The target is an archaeal adenosylmethionine decarboxylase.

Target sequence: MKSMRPMSSTSDGKGLIPRGFHVHVDCVGYIPPATDDHSWILELMREAVRNSHAREVHAHVVPFDGSVSPPGFAAVVLIDESHVTAHCYSDRGLLAIDAFTCGKTKPENIIDYLLQSLLAKIPTLQVVNRNHTARFLHDYSIESS

Starting minibinder sequence: SLEDLADVIRNVARMLPSELQAQRILEIWEDVARQSDAPEEERERVLAAIERMRREVEKRFAQ

Predicted structure:
Amino acid sequence: MKSMRPMSSTSDGKGLIPRGFHVHVDCVGYIPPATDDHSWILELMREAVRNSHAREVHAHVVPFDGSVSPPGFAAVVLIDESHVTAHCYSDRGLLAIDAFTCGKTKPENIIDYLLQSLLAKIPTLQVVNRNHTARFLHDYSIESS
Amino acid sequence: SLEDLADVIRNVARMLPSELQAQRILEIWEDVARQSDAPEEERERVLAAIERMRREVEKRFAQ
């Protein structure tokens, strides 16, 4: 059962319904499996998006080597009006991932695909927080793409 | 275009639960802008938008 109950919607503007859902997950115990872990994770995010049949618009990752800011990376894959991100703080063993989607694609499908691969590759990784939130209350004027 | 990406990145930054995560998404945008061969005028507009978003993020998490 979903962690949030959608409210009834109408086109008369009295009730607002969620038109998108956001899943975010916090993990501890992240150990980089390679020096180019940021590239591997970006490609895994892209694969998760393809597996969900969502259309990728943009993908980018910025690694941080620790010389100016704490070591890790930040990655994004954009999907039309949706996204997937990953944030790593490797000096603290932290990995945060999130996906927001509208329409038919469920963000938990992207997140679950990512988690299966991450947990298999990084055996010390543990999920310590997971939330599912309704977002972007839509009316008919913003529903089409 | 670079400006279209700015609008999407703004929405992403607004959805993140911590200031550090939001600021790092803005660093992605800055990196994309620096690697872009877009006209100087467009790059200036994007850099200004990033600056505004950094301030909005700071205000949001400062309570």
């Amino acid at each position: 059962m979903k962690s949030m109950r959608p409210m009834s919607s109408t086109s008369d503007g009295k009730g607002l319904i969620p038109r998108g859902f956001h899943v975010h997950v916090d993990c501890v115990g992240y150990i980089p499996p390679a020096t180019d872990d940021h590239s591997w994770i970006l490609e895994l995010m892209r694969e998760a998006v393809r597996n969900s049949h969502a259309r990728e618009v943009h993908a980018h990752v910025v690694p941080f080597d620790g010389s100016v800011s704490p070591p890790g990376f930040a990655a994004v894959v954009l999907i039309d009006e949706s996204h997937v991100t990953a944030h790593c703080y490797s000096d603290r063993g932290l990995l945060a991932i999130d996906a927001f989607t509208c329409g038919k694609t469920k963000p938990e499908n992207i997140i679950d695909y990512l988690l299966q691969s991450l947990l298999a590759k990084i055996p010390t990784l543990q999920v310590v927080n997971r939330n599912h939130t309704a977002r972007f209350l839509h009316d008919y004027s913003i529903e089409s793409s | 275009s670079l400006e279209d990406l700015a609008d999407v990145i703004r929405n992403v930054a607004r959805m993140l639960p911590s200031e550090l995560q939001a600021q790092r998404i803005l660093e992605i945008w800055e990196d994309v802008a620096r690697q872009s061969d877009a006209p100087e005028e467009e790059r200036e507009r994007v850099l200004a938008a990033i600056e505004r978003m950094r301030r909005e993020v700071e205000k949001r998490f400062a309570q």

All structures and binding outcomes described here are computed predictions, not laboratory measurements.

## Step 1: E27M

The starting design is the first incumbent, the design against which an edit is judged. E27M replaces a glutamate in the binder's second helix that rests against target F64. The predicted effect is that binding gets neither stronger nor weaker, so E27 stays. Methionine meets the same ring, which suggests that the hydrocarbon stem of glutamate already supplies what this contact needs.

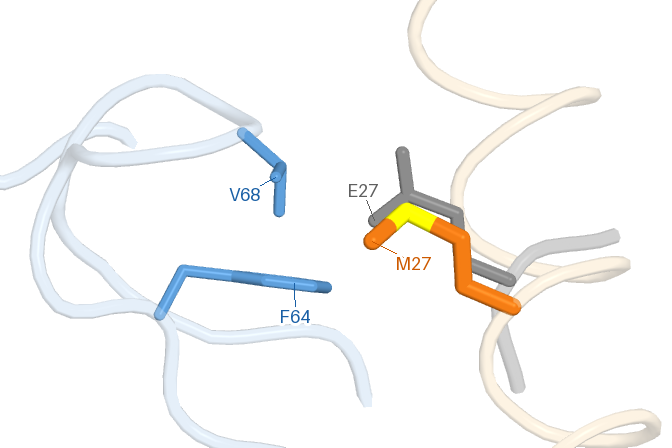
E27M beside target F64 and V68, with the old side chain in gray, the new one in orange and target residues in blue. The close-ups each come from a single predicted structure, whose polar contacts are dashed; only those that persist from model to model count as bonds in the text.

## Step 2: V12N

Binder V12, in the first helix, lies against target H83. Changing it to asparagine is predicted to be a severe impairment, and valine is kept. The variant has no reliably modeled bound position. A plausible cause is that the polar amide must shed water without finding hydrogen bonds in return.

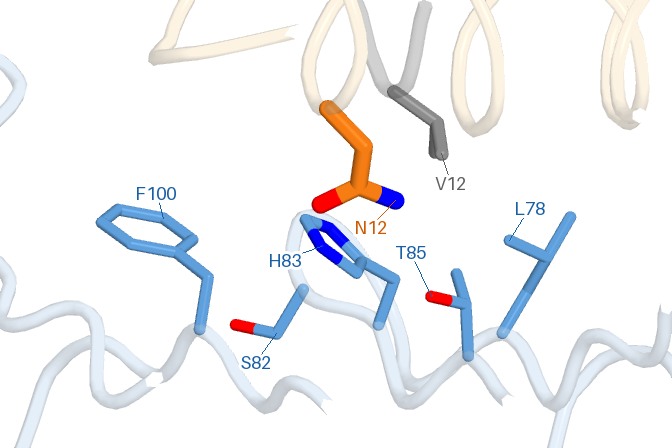
V12N overlaid on the incumbent's pose, near target L78, H83, T85 and F100.

## Step 3: I25Q

In the binder's second helix, I25 contacts target T85 and H87. For I25Q, predicted binding is lower, and the incumbent stands. Glutamine's contacts cannot be assigned with confidence. Threonine and histidine, though polar, offer a methyl group and a flat ring, which probably suit a hydrocarbon neighbor better than an amide.

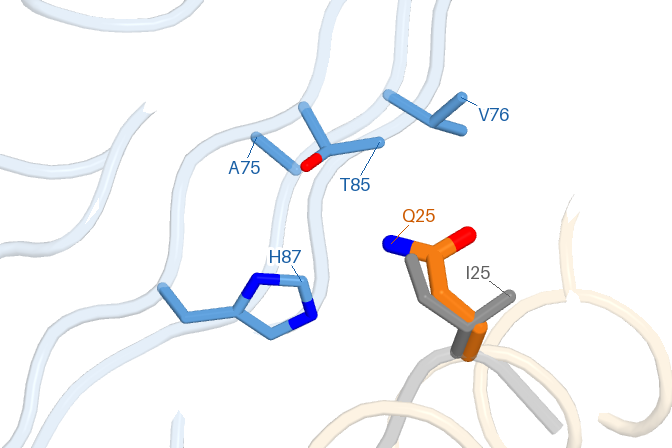
I25Q with target A75, V76, T85 and H87.

## Step 4: Q21M

One turn earlier in the same helix, binder Q21 also touches target H87. Modeling suggests that Q21M loosens binding relative to the incumbent, so it is set aside. No dependable complex emerges. Because methionine is close to glutamine in size, the loss may reflect the missing polar tip, although no hydrogen bond from Q21 to the target appears in the model.

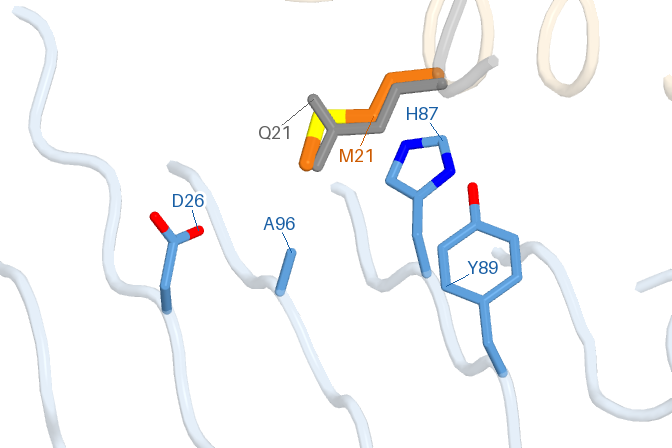
Q21M with target D26, H87, Y89 and A96.

## Step 5: I28Y

Binder I28 projects from the second helix onto the target's strands at H60, V62, A74, A75 and V76. If I28Y is engineered into the binder, the target is expected to find it a far looser partner. The edit is dropped, and the variant's placement is uncertain. The likely difficulty is bulk, since a rigid ring in so close a fit could hold the helix off the sheet.

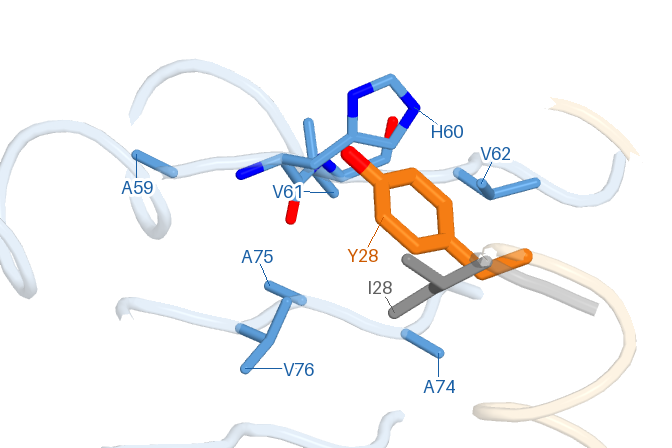
I28Y superimposed on the incumbent's pose, among target H60, V62, A74, A75 and V76.

## Step 6: I25S

I25S puts serine in place of the binder isoleucine that covers target T85 and H87. In the prediction, this edit greatly weakens binding, and I25 remains. There is no trustworthy pose to inspect. Serine is both polar and short, so it probably gives up even more nonpolar contact than glutamine does.

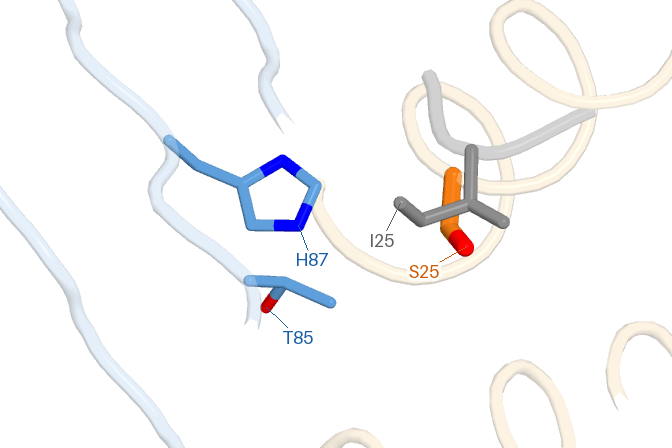
I25S beside target T85 and H87.

## Step 7: V8R

V8R replaces a valine in the binder's first helix that leans on target L78. The expected effect is that binding gets stronger, and this variant becomes the incumbent. Arginine keeps the L78 contact, reaches target D80 and donates hydrogen bonds to the target backbone at I79, D80 and S82. Its long stem apparently does valine's job, while its charged tip engages carbonyl oxygens in and around a target loop.

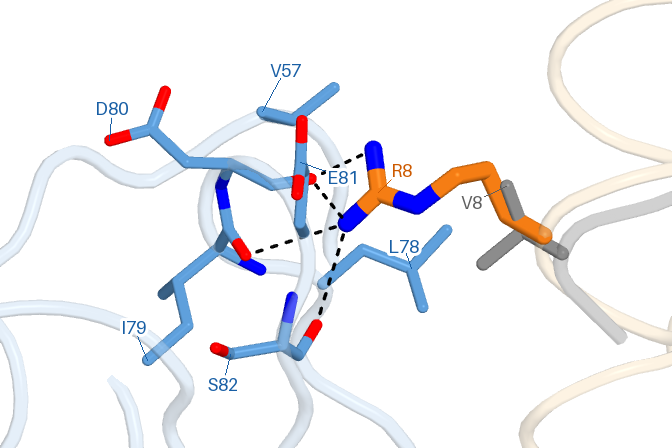
V8R with target L78, I79, D80, E81 and S82.

## Step 8: I28D

In the incumbent, which now carries R8, binder I28 sits against target H60, V62 and A74. I28D is computed to be a major impairment and is not retained. The model finds no convincing bound arrangement. Pressing a carboxylate against valine and alanine would strip water from a charge with little compensation, which may explain the loss.

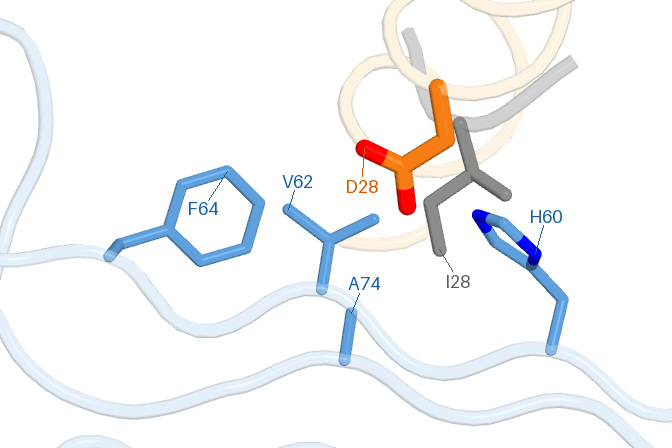
I28D overlaid on the incumbent's pose, near target H60, V62, F64 and A74.

## Step 9: Q21M alongside R8

Q21M is now made in the binder containing R8, where Q21 still touches target H87. Predicted binding is lower, and glutamine stays. This time the complex can be inspected, and methionine contacts both target H87 and Y89. These contacts do not explain the decline, but they show that touching more of the target need not improve a design.

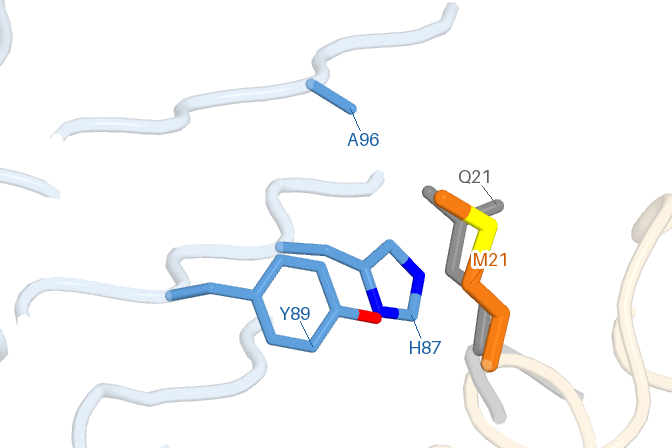
Q21M with target H87, Y89 and A96.

## Step 10: R24F

Binder R24, in the second helix, lies against target F64, A74 and Y89 and forms hydrogen bonds to the target backbone at P70 and C88. Modeling suggests that R24F sharply loosens binding, so the incumbent is unchanged. The variant cannot be placed reliably. Phenylalanine might seem suited to aromatic neighbors, but its side chain cannot donate hydrogen bonds, and these are probably central to arginine's role.

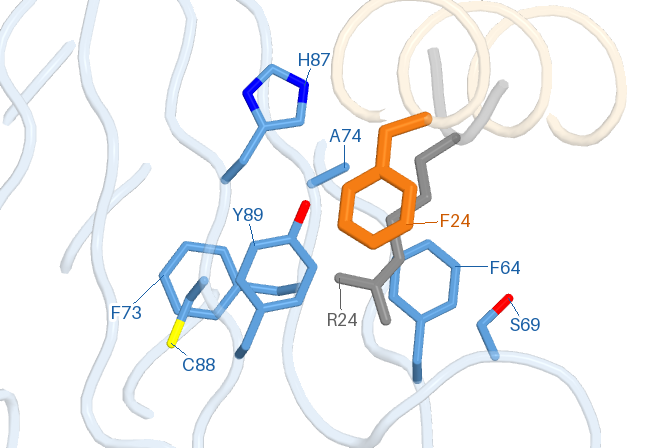
R24F among target F64, S69, A74, C88 and Y89.

## Step 11: R24K

R24K exchanges the same binder arginine, with its aromatic contacts and backbone hydrogen bonds, for another positively charged residue. With lysine here, the target is predicted to find the binder a much looser partner, and R24 is kept. No credible pose results. Charge alone seems insufficient: arginine's flat guanidinium group can lie against rings and donate hydrogen bonds across a wider span than lysine's amine.

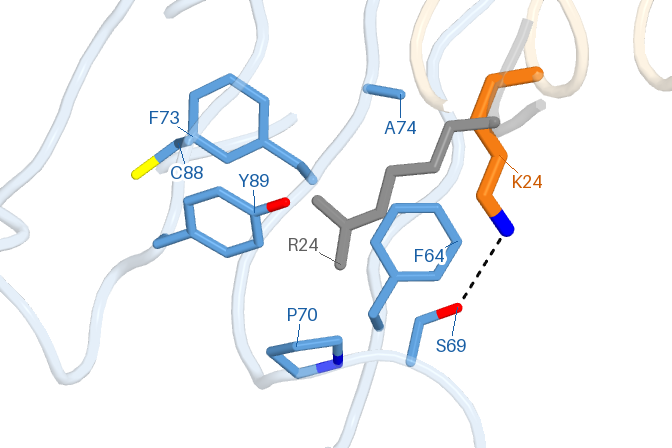
R24K among target F64, P70, C88 and Y89.

## Step 12: I25R

I25R places arginine where binder I25 meets target T85 and H87. According to the calculation, this edit greatly weakens binding, and it is discarded. The bound geometry is unresolved. Side chains as different in size as serine, glutamine and arginine all fall short here, which points to the loss of isoleucine's nonpolar surface as the shared cause.

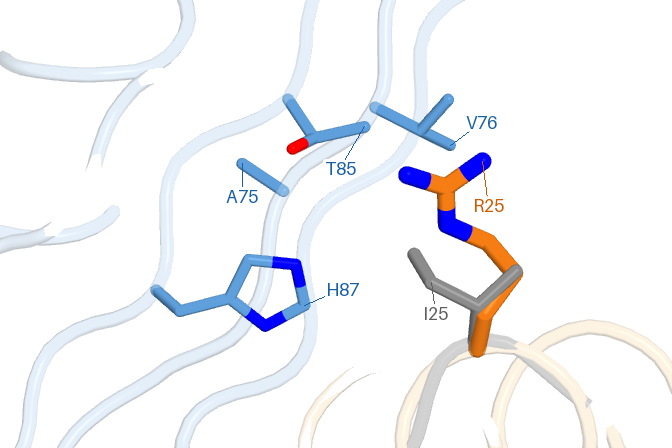
I25R superimposed on the incumbent's pose, with target A75, V76, T85 and H87.

## Step 13: Q21V

Q21V substitutes a short, branched side chain for the binder glutamine next to target H87. The predicted effect is that binding gets much weaker, so Q21 remains. Without a reliable complex, the reason is tentative. Like methionine, valine lacks the amide, and it also has less reach and is less favorable in a helix.

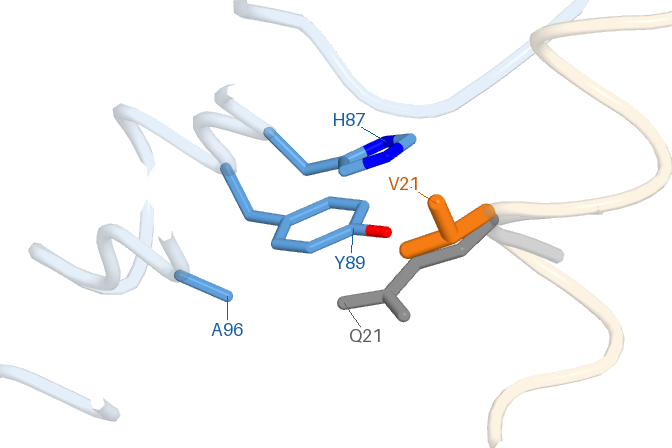
Q21V overlaid on the incumbent's pose, near target H87, Y89 and A96.

## Step 14: I28V

I28V removes one carbon from the binder side chain facing target H60, V62 and A74. The prediction is an improvement, and V28 joins R8 in the incumbent. Valine touches the same target residues, while binder R24 gains a hydrogen bond to target S69. The smaller side chain may let the helix settle more comfortably. Together with the tyrosine and aspartate results, this suggests a snug site that prefers a compact, nonpolar occupant.

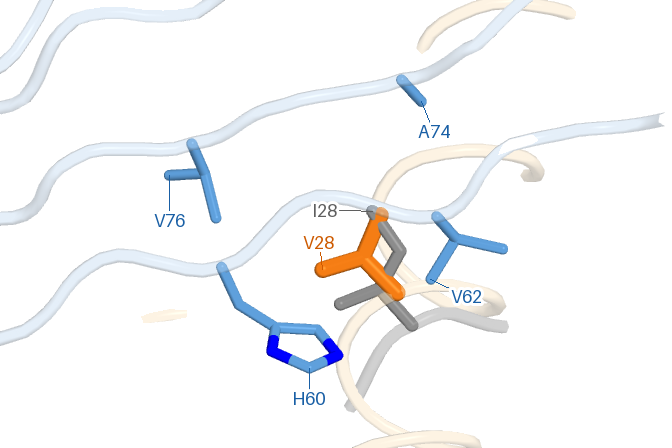
I28V with target H60, V62, A74 and V76.

## Step 15: I9Y

Binder I9, in the first helix, touches target L78 in the incumbent. For I9Y, predicted binding is much higher, and the edit is carried forward with R8 and V28. Tyrosine lies against target H58 and V76 and forms a hydrogen bond to H58. The gain probably comes from pairing a broad ring, which covers the strand surface, with a hydroxyl that suits a histidine nitrogen.

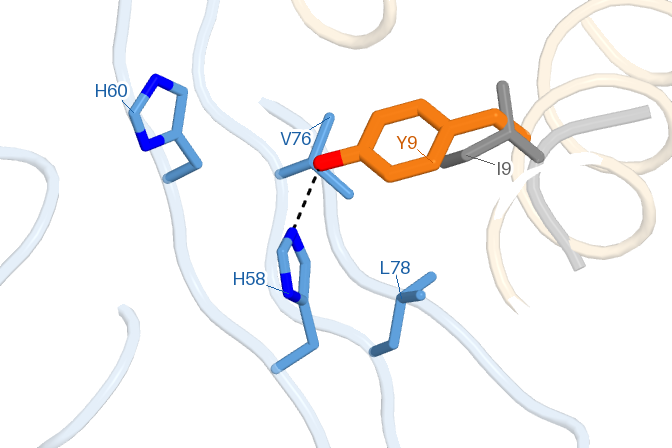
I9Y with target H58, H60, V76 and L78.

## Step 16: L5Y

Near the start of the first helix, binder L5 rests on target H58. The modeled complex suggests that L5Y leaves binding essentially unchanged, so leucine stays. Tyrosine contacts target V57 and L78 as well as H58, but binder R8 loses its contact with target E81 and its hydrogen bond to the backbone of target S82. The local gain may be canceled by the loss one turn away.

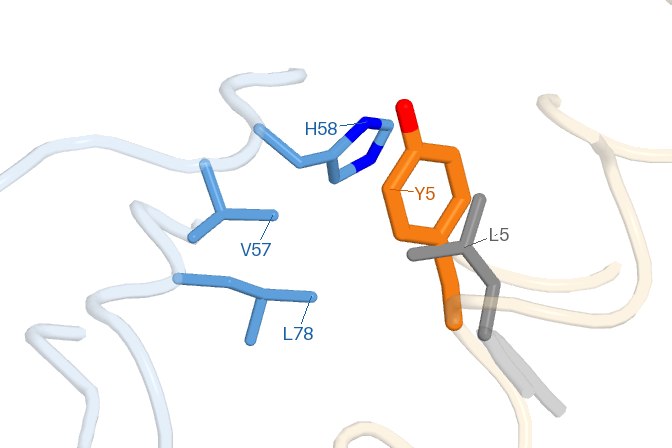
L5Y beside target V57, H58 and L78.

## What the target favors

The best design of the series carries V8R, I9Y and I28V. It is predicted to bind far better than the starting design, and its interface is modeled with confidence.

Final sequence: SLEDLADRYRNVARMLPSELQAQRILEVWEDVARQSDAPEEERERVLAAIERMRREVEKRFAQ

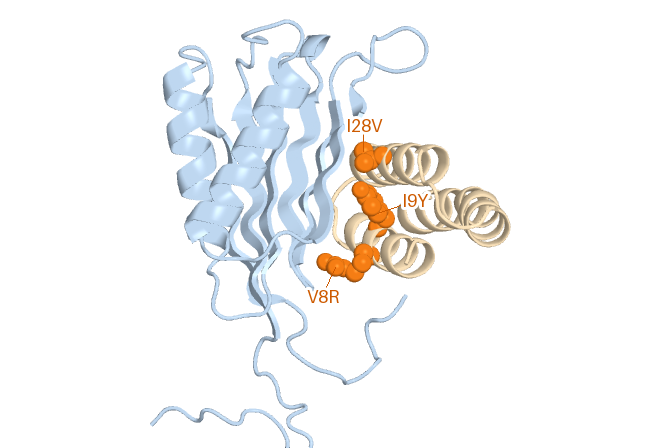
The whole final complex, with the target in pale blue, the binder in pale orange and the side chains that differ from the start as orange spheres.

The predictions favor a binder whose helices lay compact, nonpolar side chains on the target's strands. These are valine at binder position 12 against target H83, isoleucine at 25 against target T85 and H87, and valine in preference to isoleucine at 28 against target H60, V62 and A74.

Around this core, they favor residues that combine packing with hydrogen bonding. Binder R8 reaches the target backbone at D80 and S82, binder Y9 pairs with target H58, and binder R24 lies against target F64 and Y89 while bonding to the backbone of P70. At binder position 21, beside target H87, glutamine is preferred to methionine or valine.

The predictions argue against polar or charged replacements at binder positions 12, 25 and 28, a bulky ring at 28, and phenylalanine or even lysine at 24. Methionine at 27 and tyrosine at 5 are tolerated but bring no expected gain in binding.